Editing a minibinder against an Akkermansia LprI-like protein

The target is the lysozyme inhibitor LprI-like N-terminal domain-containing protein from Akkermansia, possibly a single domain of it: MKTMPLILLLIFSGNVSKGIPEEQGNRPVADEQGLTVLLKKSSSPNNEQQANRIRVELWFYWEKRLQRVYQRLQQHYALRPELAEPLKISQQAWLTARDTTMHAYGFCLKKGKENKKEDGWFKANMNIMIIEMTETRCRILEELLAIIQSCDL

The starting binder is a helical miniprotein of 64 residues: MDELAREIMFYVMMIKMIADDYGDKLDELKKEAKKVPKNNDEEEALKKLKEILEKARDIVEEDN

This is the structural model for those sequences.
């Protein structure tokens, strides 16, 4: 069960709500500009439905950003096959962890409905959890890409 | 249960959860997503669910 202690440390030390460290001044990256807008919307939703919609937008943002960085890593590894296999294994393991965690949470939601508990709280926490998982994975892969690109230059 | 089946269940869950917050705008996609695992093998089901999610995202982004 201690497969990702570095991820736990990044969660505690790398607070995403602290702001966007890549704010450049002249020309922000489009992904970071869109994130700033979404984070601002998330601080003052008008109601629970809008809060859920903003969480959906945040998940779509991080999912797209994750797909793009993974694609860039795959393109880079096309010339470095000794890195391609560990990356593939790492991504498959992460997807399994995501899916099994969400299935376990889905059991909690079903159990809450059987006990007539309000399921809005469970839904909000499920959205927050999937956003955090996706963002954390994306930022780790972006750091990996930056390191690899710096070394190849 | 294998990795494809788990991933299929993940996408079905996400599509249903997303659709519930958009009134009836995603009802057709929600209905389609529920049928996909019944009517397709696992590889085709996953492909179709990813396409449904992309369509849902396009609708959501068009509204916002």
């Amino acid at each position: 069960m201690k497969t990702m202690p570095l991820i736990l440390l990044l969660i505690f030390s790398g607070n995403v709500s602290k702001g966007i460290p890549e704010e450049q001044g002249n020309r922000p990256v489009a992904d970071e500009q869109g994130l700033t807008v979404l984070l601002k919307k998330s601080s003052s939703p008008n109601n629970e439905q809008q809060a859920n919609r903003i969480r959906v937008e945040l998940w779509f943002y991080w999912e797209k950003r994750l797909q793009r960085v993974y694609q860039r890593l795959q393109q880079h590894y096309a010339l470095r096959p000794e890195l391609a296999e560990p990356l593939k294994i790492s991504q498959q393991a992460w997807l399994t962890a995501r899916d099994t965690t969400m299935h376990a949470y889905g059991f909690c939601l079903k159990k809450g409905k059987e006990n007539k508990k309000e399921d809005g709280w469970f839904k909000a926490n499920m959205n927050i959890m999937i956003i955090e998982m996706t963002e954390t994975r994306c930022r780790i892969l972006e750091e990996l890409l930056a390191i690899i690109q710096s070394c190849d230059l | 249960m294998d990795e494809l089946a788990r991933e299929i269940m993940f996408y079905v869950m996400m599509i249903k959860m997303i659709a519930d917050d958009y009134g009836d705008k995603l009802d057709e996609l929600k209905k389609e997503a529920k049928k996909v695992p019944k009517n397709n093998d696992e590889e085709e089901a996953l492909k179709k669910l990813k396409e449904i999610l992309e369509k849902a995202r396009d609708i959501v982004e068009e509204d916002n």

The site lies on target helices and combines hydrophobic residues (Val56, Trp59, Phe60, Met102, Met126, Ile130) with charged ones (Arg53, Glu57, Lys64, Arg98, Asp99, Lys123). All structures and outcomes here are computed predictions, untested by experiment. Each variant is made from the baseline, the best design so far, and compared with it. Residues below belong to the binder unless marked as the target's.

1. Problem: Phe10 nestles among target Trp59, Arg98, Asp99, Met102 and Ile130, while Arg57 lies against target Phe60, near target Lys64. What follows from changing Phe10 to Trp and Arg57 to Asp? Solution: The variant is predicted to bind far worse, and the model cannot place it reliably. Tryptophan may be too bulky for the pocket, though either edit could be responsible.

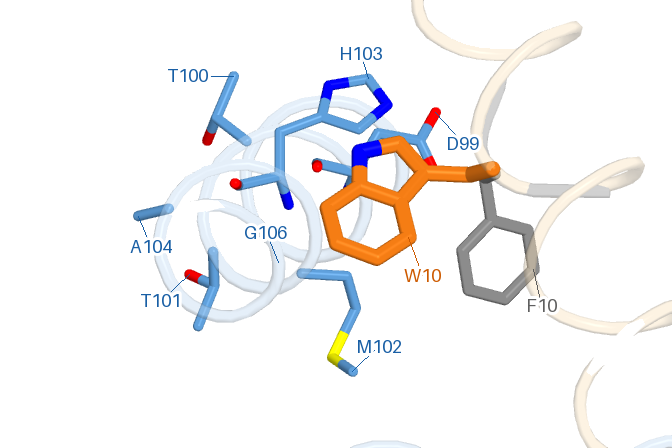
Phe10 to Trp, overlaid on the baseline pose near target Asp99, Met102 and His103, with the old side chain gray, the new one orange and target residues blue. Dashes in these pictures mark polar contacts in a single prediction; only those that persist from model to model count as bonds in the text.

2. Problem: Asp20 only grazes target Lys123. How does Asp20 to Asn fare together with Phe10 to Leu in the pocket? Solution: The pair is expected to reduce affinity sharply, and no dependable complex emerges. Leucine is hydrophobic but may fill the space less well than a flat ring; its effect is not isolated.

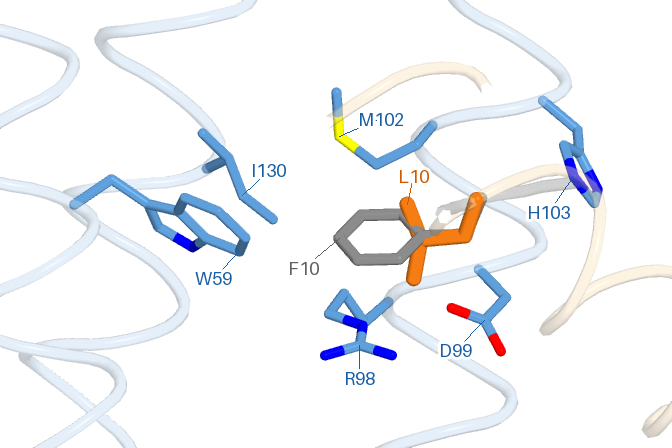
Phe10 to Leu, overlaid on the baseline pose among target Trp59, Met102 and Ile130.

3. Problem: Glu7, on the first helix, sits close to target Asp99. What does Glu7 to His do? Solution: The modelled interface improves, and this becomes the baseline. His7 hydrogen-bonds to target Asp99 and rests against target Leu95 and Thr96. Replacing repulsion between two acids with a hydrogen bond probably explains the gain, despite small contact losses at Met17 and Asp21.

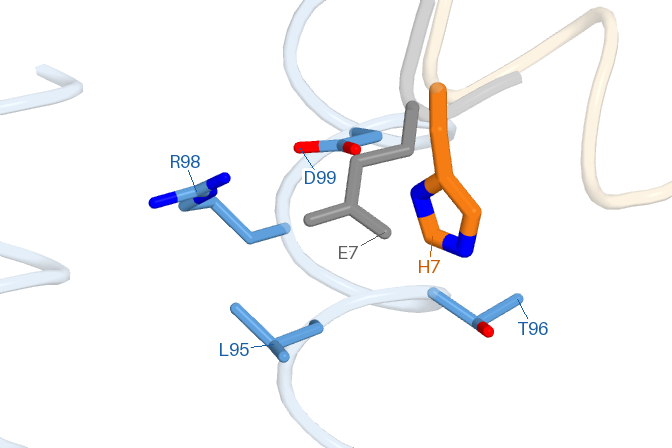
Glu7 to His beside target Leu95, Thr96 and Asp99.

4. Problem: Glu3 hydrogen-bonds to target Thr96, Phe10 occupies its pocket, and Leu53 touches target Trp59 and Phe60. What about Glu3 to Arg, Phe10 to Tyr and Leu53 to Ala? Solution: By the model, this variant is much less likely to bind. Its placement is uncertain. Disturbing a hydrogen bond and both contacts with target Trp59 at once may be too much.

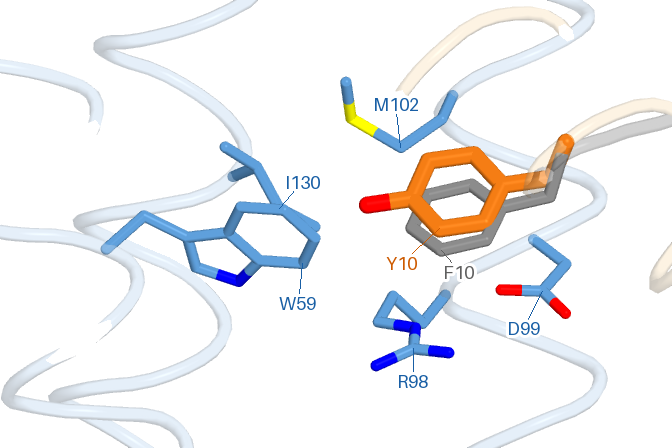
Phe10 to Tyr, overlaid on the baseline pose near target Trp59, Arg98 and Met102.

5. Problem: His7 bonds to target Asp99, while Phe10 and Leu53 both meet target Trp59. What happens with His7 to Tyr, Phe10 to Val and Leu53 to Phe? Solution: The combination is predicted to be very harmful, leaving no trustworthy binding arrangement. Valine may underfill the pocket while the larger side chains crowd their neighbors.

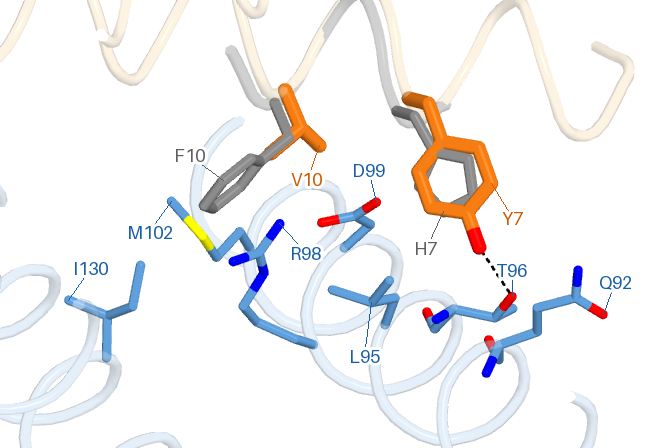
His7 to Tyr and Phe10 to Val near target Leu95, Asp99 and Met102.

6. Problem: Asp21 forms a salt bridge with target Lys123, and Phe10 touches both target Arg98 and Asp99. How do Phe10 to Glu and Asp21 to Glu fare? Solution: Predicted binding is far worse, and the model settles on no clear complex. Burying a carboxylate among hydrophobic groups and beside an acid is a plausible cause, although the longer residue at 21 may contribute.

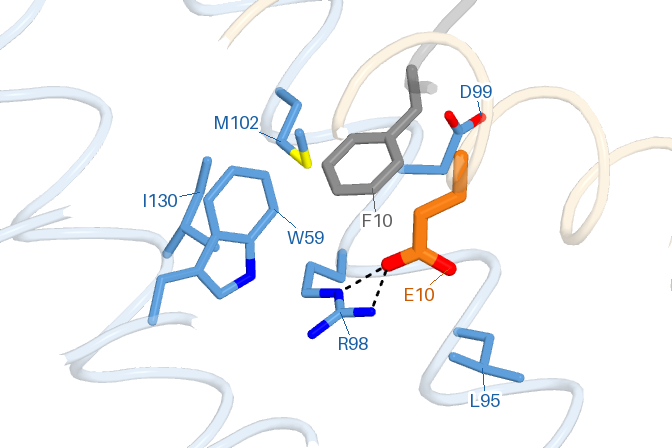
Phe10 to Glu among target Trp59, Arg98, Asp99 and Ile130.

7. Problem: Met17 lies against target Lys123 and Met126, the loop residue Gly23 brushes target Arg53, and Glu61 pairs with target Lys64. What comes of Met17 to Ser, Gly23 to Gln and Glu61 to Tyr? Solution: Affinity is expected to fall steeply. With no reliable structure to inspect, lost hydrophobic packing, a strained loop and a lost salt bridge all remain possible causes.

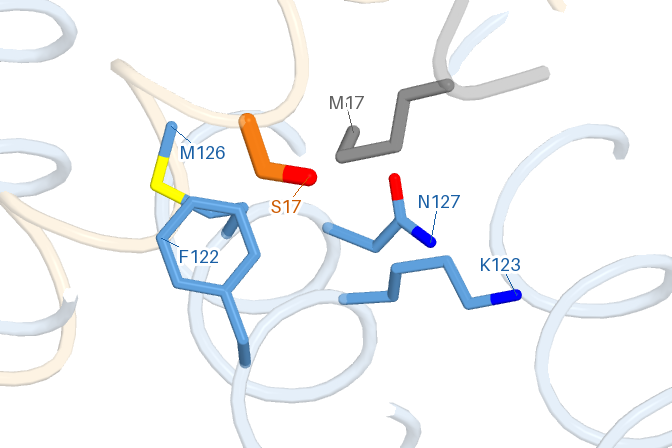
Met17 to Ser, overlaid on the baseline pose near target Lys123, Met126 and Asn127.

8. Problem: Arg6 touches target Thr100, and Asp21 meets target Gln49 and Arg53 besides making its salt bridge. What is the effect of Arg6 to Ile with Asp21 to Ala? Solution: The pair is expected to enhance affinity, and both edits are carried forward. Ile6 lies against target Asp99 and Thr100. Ala21 gives up the salt bridge but fits against target Asn52 and Arg53, with backbone hydrogen bonds to target Gln49 and Arg53. Closer packing and alanine's preference for helices may both help.

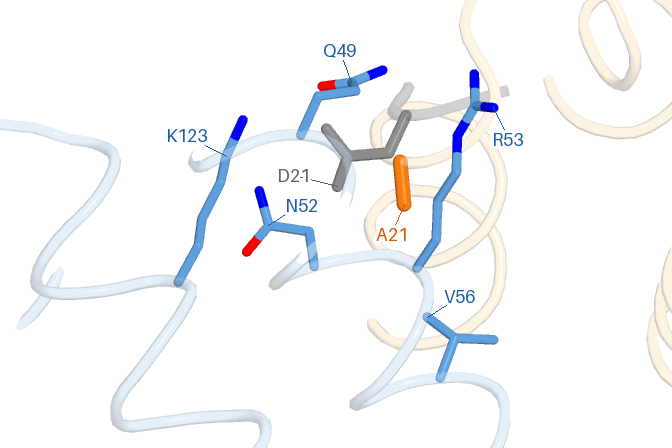
Asp21 to Ala beside target Gln49, Asn52, Arg53 and Lys123.

9. Problem: Ile18 contacts target Val56, Trp59 and Phe60. Does Ile18 to Ala change the picture? Solution: The edit is predicted to be harmless but brings no gain, so the baseline stays. Ala18 hardly reaches the target, yet Leu53 gains contact with target Phe60, and Tyr22 and Asn64 hydrogen-bond to target Glu57. These contacts may offset the lost bulk.

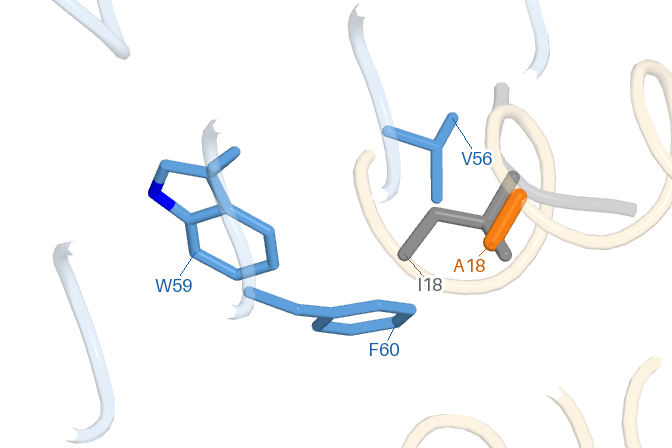
Ile18 to Ala facing target Val56, Trp59 and Phe60.

10. Problem: Tyr22 rests on target Arg53 and Val56. What does Tyr22 to Phe do? Solution: Predicted binding is about the same, and tyrosine stays. Phenylalanine keeps both contacts, suggesting that the ring does most of the work.

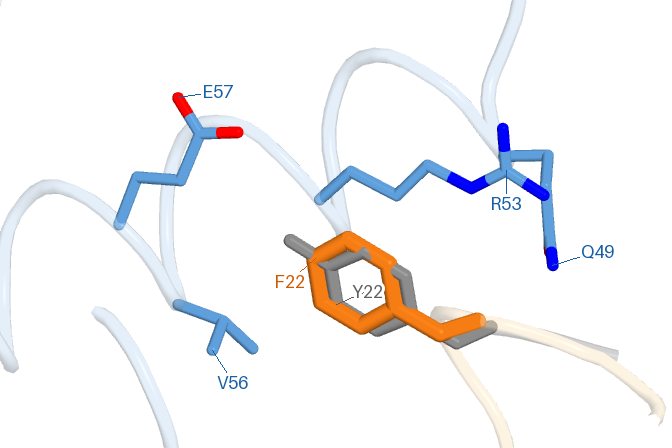
Tyr22 to Phe beside target Arg53, Val56 and Glu57.

11. Problem: Asp24, on the second helix, has no lasting contact with the target. How does Asp24 to Glu fare? Solution: The modelled interface is essentially unchanged, and the edit is not kept. Glu24 also finds no partner and carries the same charge, which probably explains why.

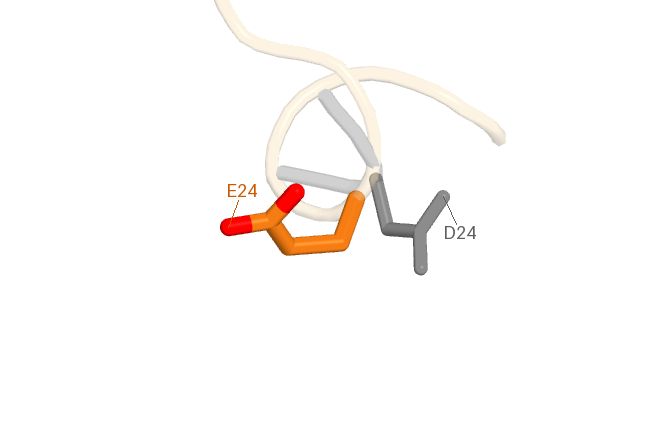
Asp24 to Glu, with no target residue near enough to draw.

12. Problem: Met9 touches target His103, Phe10 fills its pocket, and Asp20 now forms a salt bridge with target Lys123. What follows from Met9 to Tyr, Phe10 to Tyr and Asp20 to Gly? Solution: This variant is predicted to bind worse. Tyr9 adds contact with target Met102, and Tyr10 hydrogen-bonds to target Arg98 but leaves target Trp59. Gly20 loses the salt bridge and may loosen the helix. The losses seem to outweigh the gains, though no single edit can be blamed.

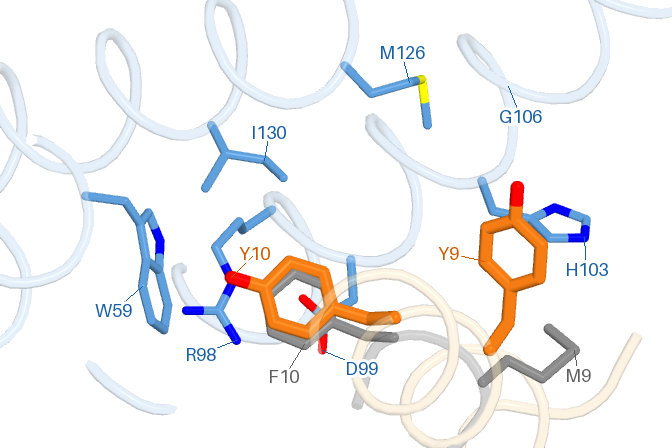
Phe10 to Tyr and Met9 to Tyr near target Trp59, Arg98 and His103.

13. Problem: Arg57, on the third helix, leans on target Phe60. What happens with Arg57 to Ala alone? Solution: The edit is predicted to be harmful, so arginine stays. Ala57 still touches target Phe60, so the contacts do not explain the result. Perhaps the longer side chain covers the ring more fully.

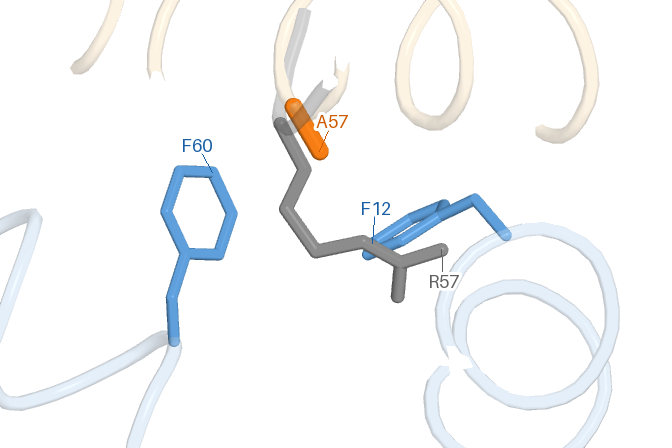
Arg57 to Ala with target Phe12 and Phe60.

14. Problem: Phe10 sits in the pocket, Glu51 has no steady partner, and Arg57 meets target Phe60. What about Phe10 to Asn, Glu51 to Asp and Arg57 to His? Solution: The modelled interface deteriorates greatly. His57 retains target Phe60 and Asn10 hydrogen-bonds to target Asp99, but position 10 loses target Trp59, Arg98 and Ile130. Leu53 also parts from target Trp59. Polar bonds appear to be a poor substitute for this packing.

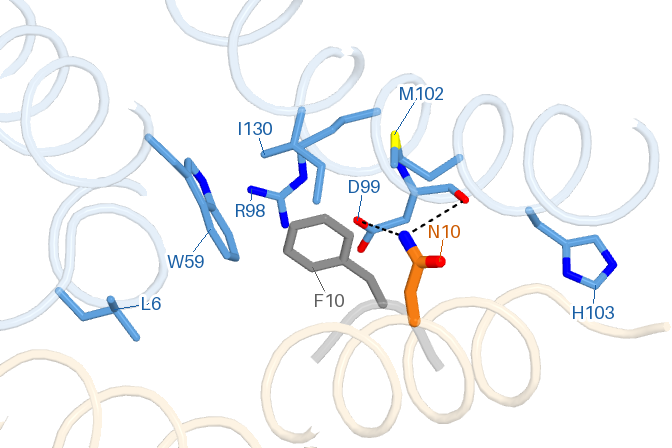
Phe10 to Asn among target Trp59, Asp99, Met102 and Ile130.

15. Problem: Ala5 and Asp63 make no consistent target contact, while Ile18 touches target Val56, Trp59 and Phe60. How do Ala5 to Glu, Ile18 to Ala and Asp63 to Ala fare together? Solution: The variant is predicted to bind better and becomes the baseline. Ala18 meets target Val56 and Phe60, Met17 regains target Lys123, Leu53 regains target Phe60, and Tyr22 hydrogen-bonds to target Glu57. Ala18 alone is neutral, so the other edits probably contribute indirectly, as neither engages the target.

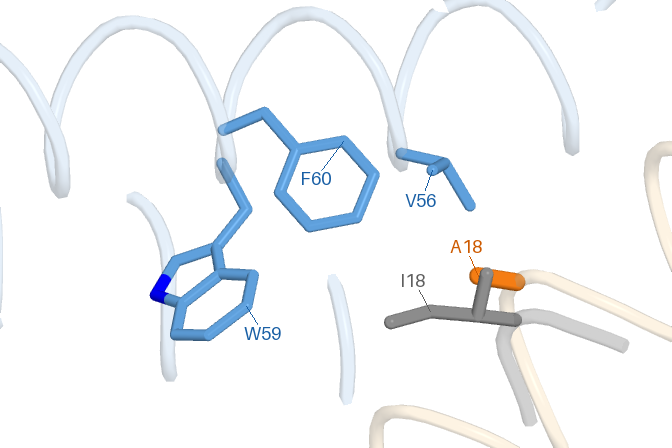
Ile18 to Ala beside target Val56, Trp59 and Phe60.

16. Problem: Val12 has no regular target contact, and Tyr22 now bonds to target Glu57. What results from Val12 to Ala with Tyr22 to Phe? Solution: Expected affinity is about the same, and the baseline stands. Phe22 lies against target Arg53, Val56 and Glu57, while Ala18 slips off target Val56. The hydroxyl again seems dispensable.

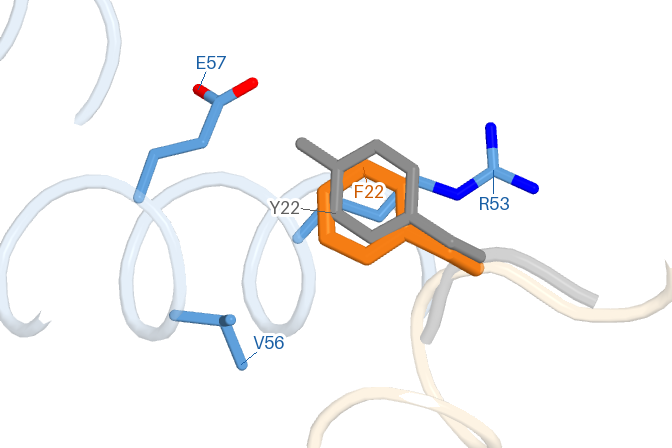
Tyr22 to Phe near target Arg53, Val56 and Glu57.

The best design is variant 15, which is predicted to bind far better than the start, with a confidently modelled interface. It carries Ala5 to Glu, Arg6 to Ile, Glu7 to His, Ile18 to Ala, Asp21 to Ala and Asp63 to Ala.

Its sequence is: MDELEIHIMFYVMMIKMAADAYGDKLDELKKEAKKVPKNNDEEEALKKLKEILEKARDIVEEAN

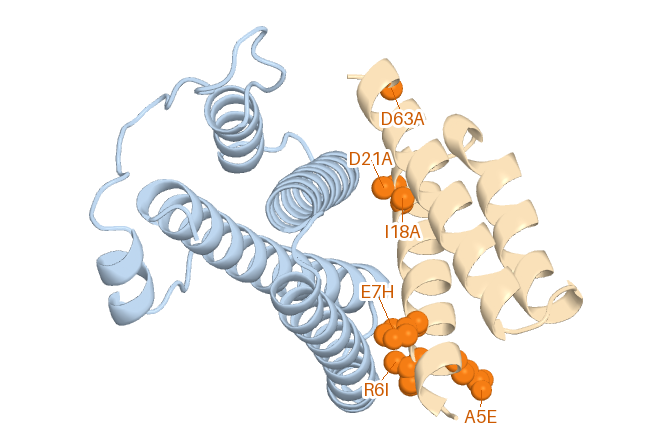
The final complex, with the target pale blue, the binder pale orange and side chains that differ from the start as orange spheres.

The predictions favor a first helix that places Phe10 among target Trp59, Met102 and Ile130, supported by Met13 and Met17 on target Met126 and Met14 on target Trp59. Position 7 does better with histidine, a hydrogen-bond partner for target Asp99, than with glutamate. Ile6 and Ala21 are favored as a pair, with Asp20 supplying the salt bridge to target Lys123. Position 18 can be small, and position 22 accepts either tyrosine or phenylalanine. On the third helix, Leu53, Arg57 and Val60 cover target Phe60, and Glu61 pairs with target Lys64.

The predictions argue against putting an acid beside target Asp99, trimming Arg57 to alanine, or changing Met17, Gly23 and Glu61 together. They also favor leaving Phe10 alone: every variant that replaces it is predicted to bind worse, although each carries other edits too.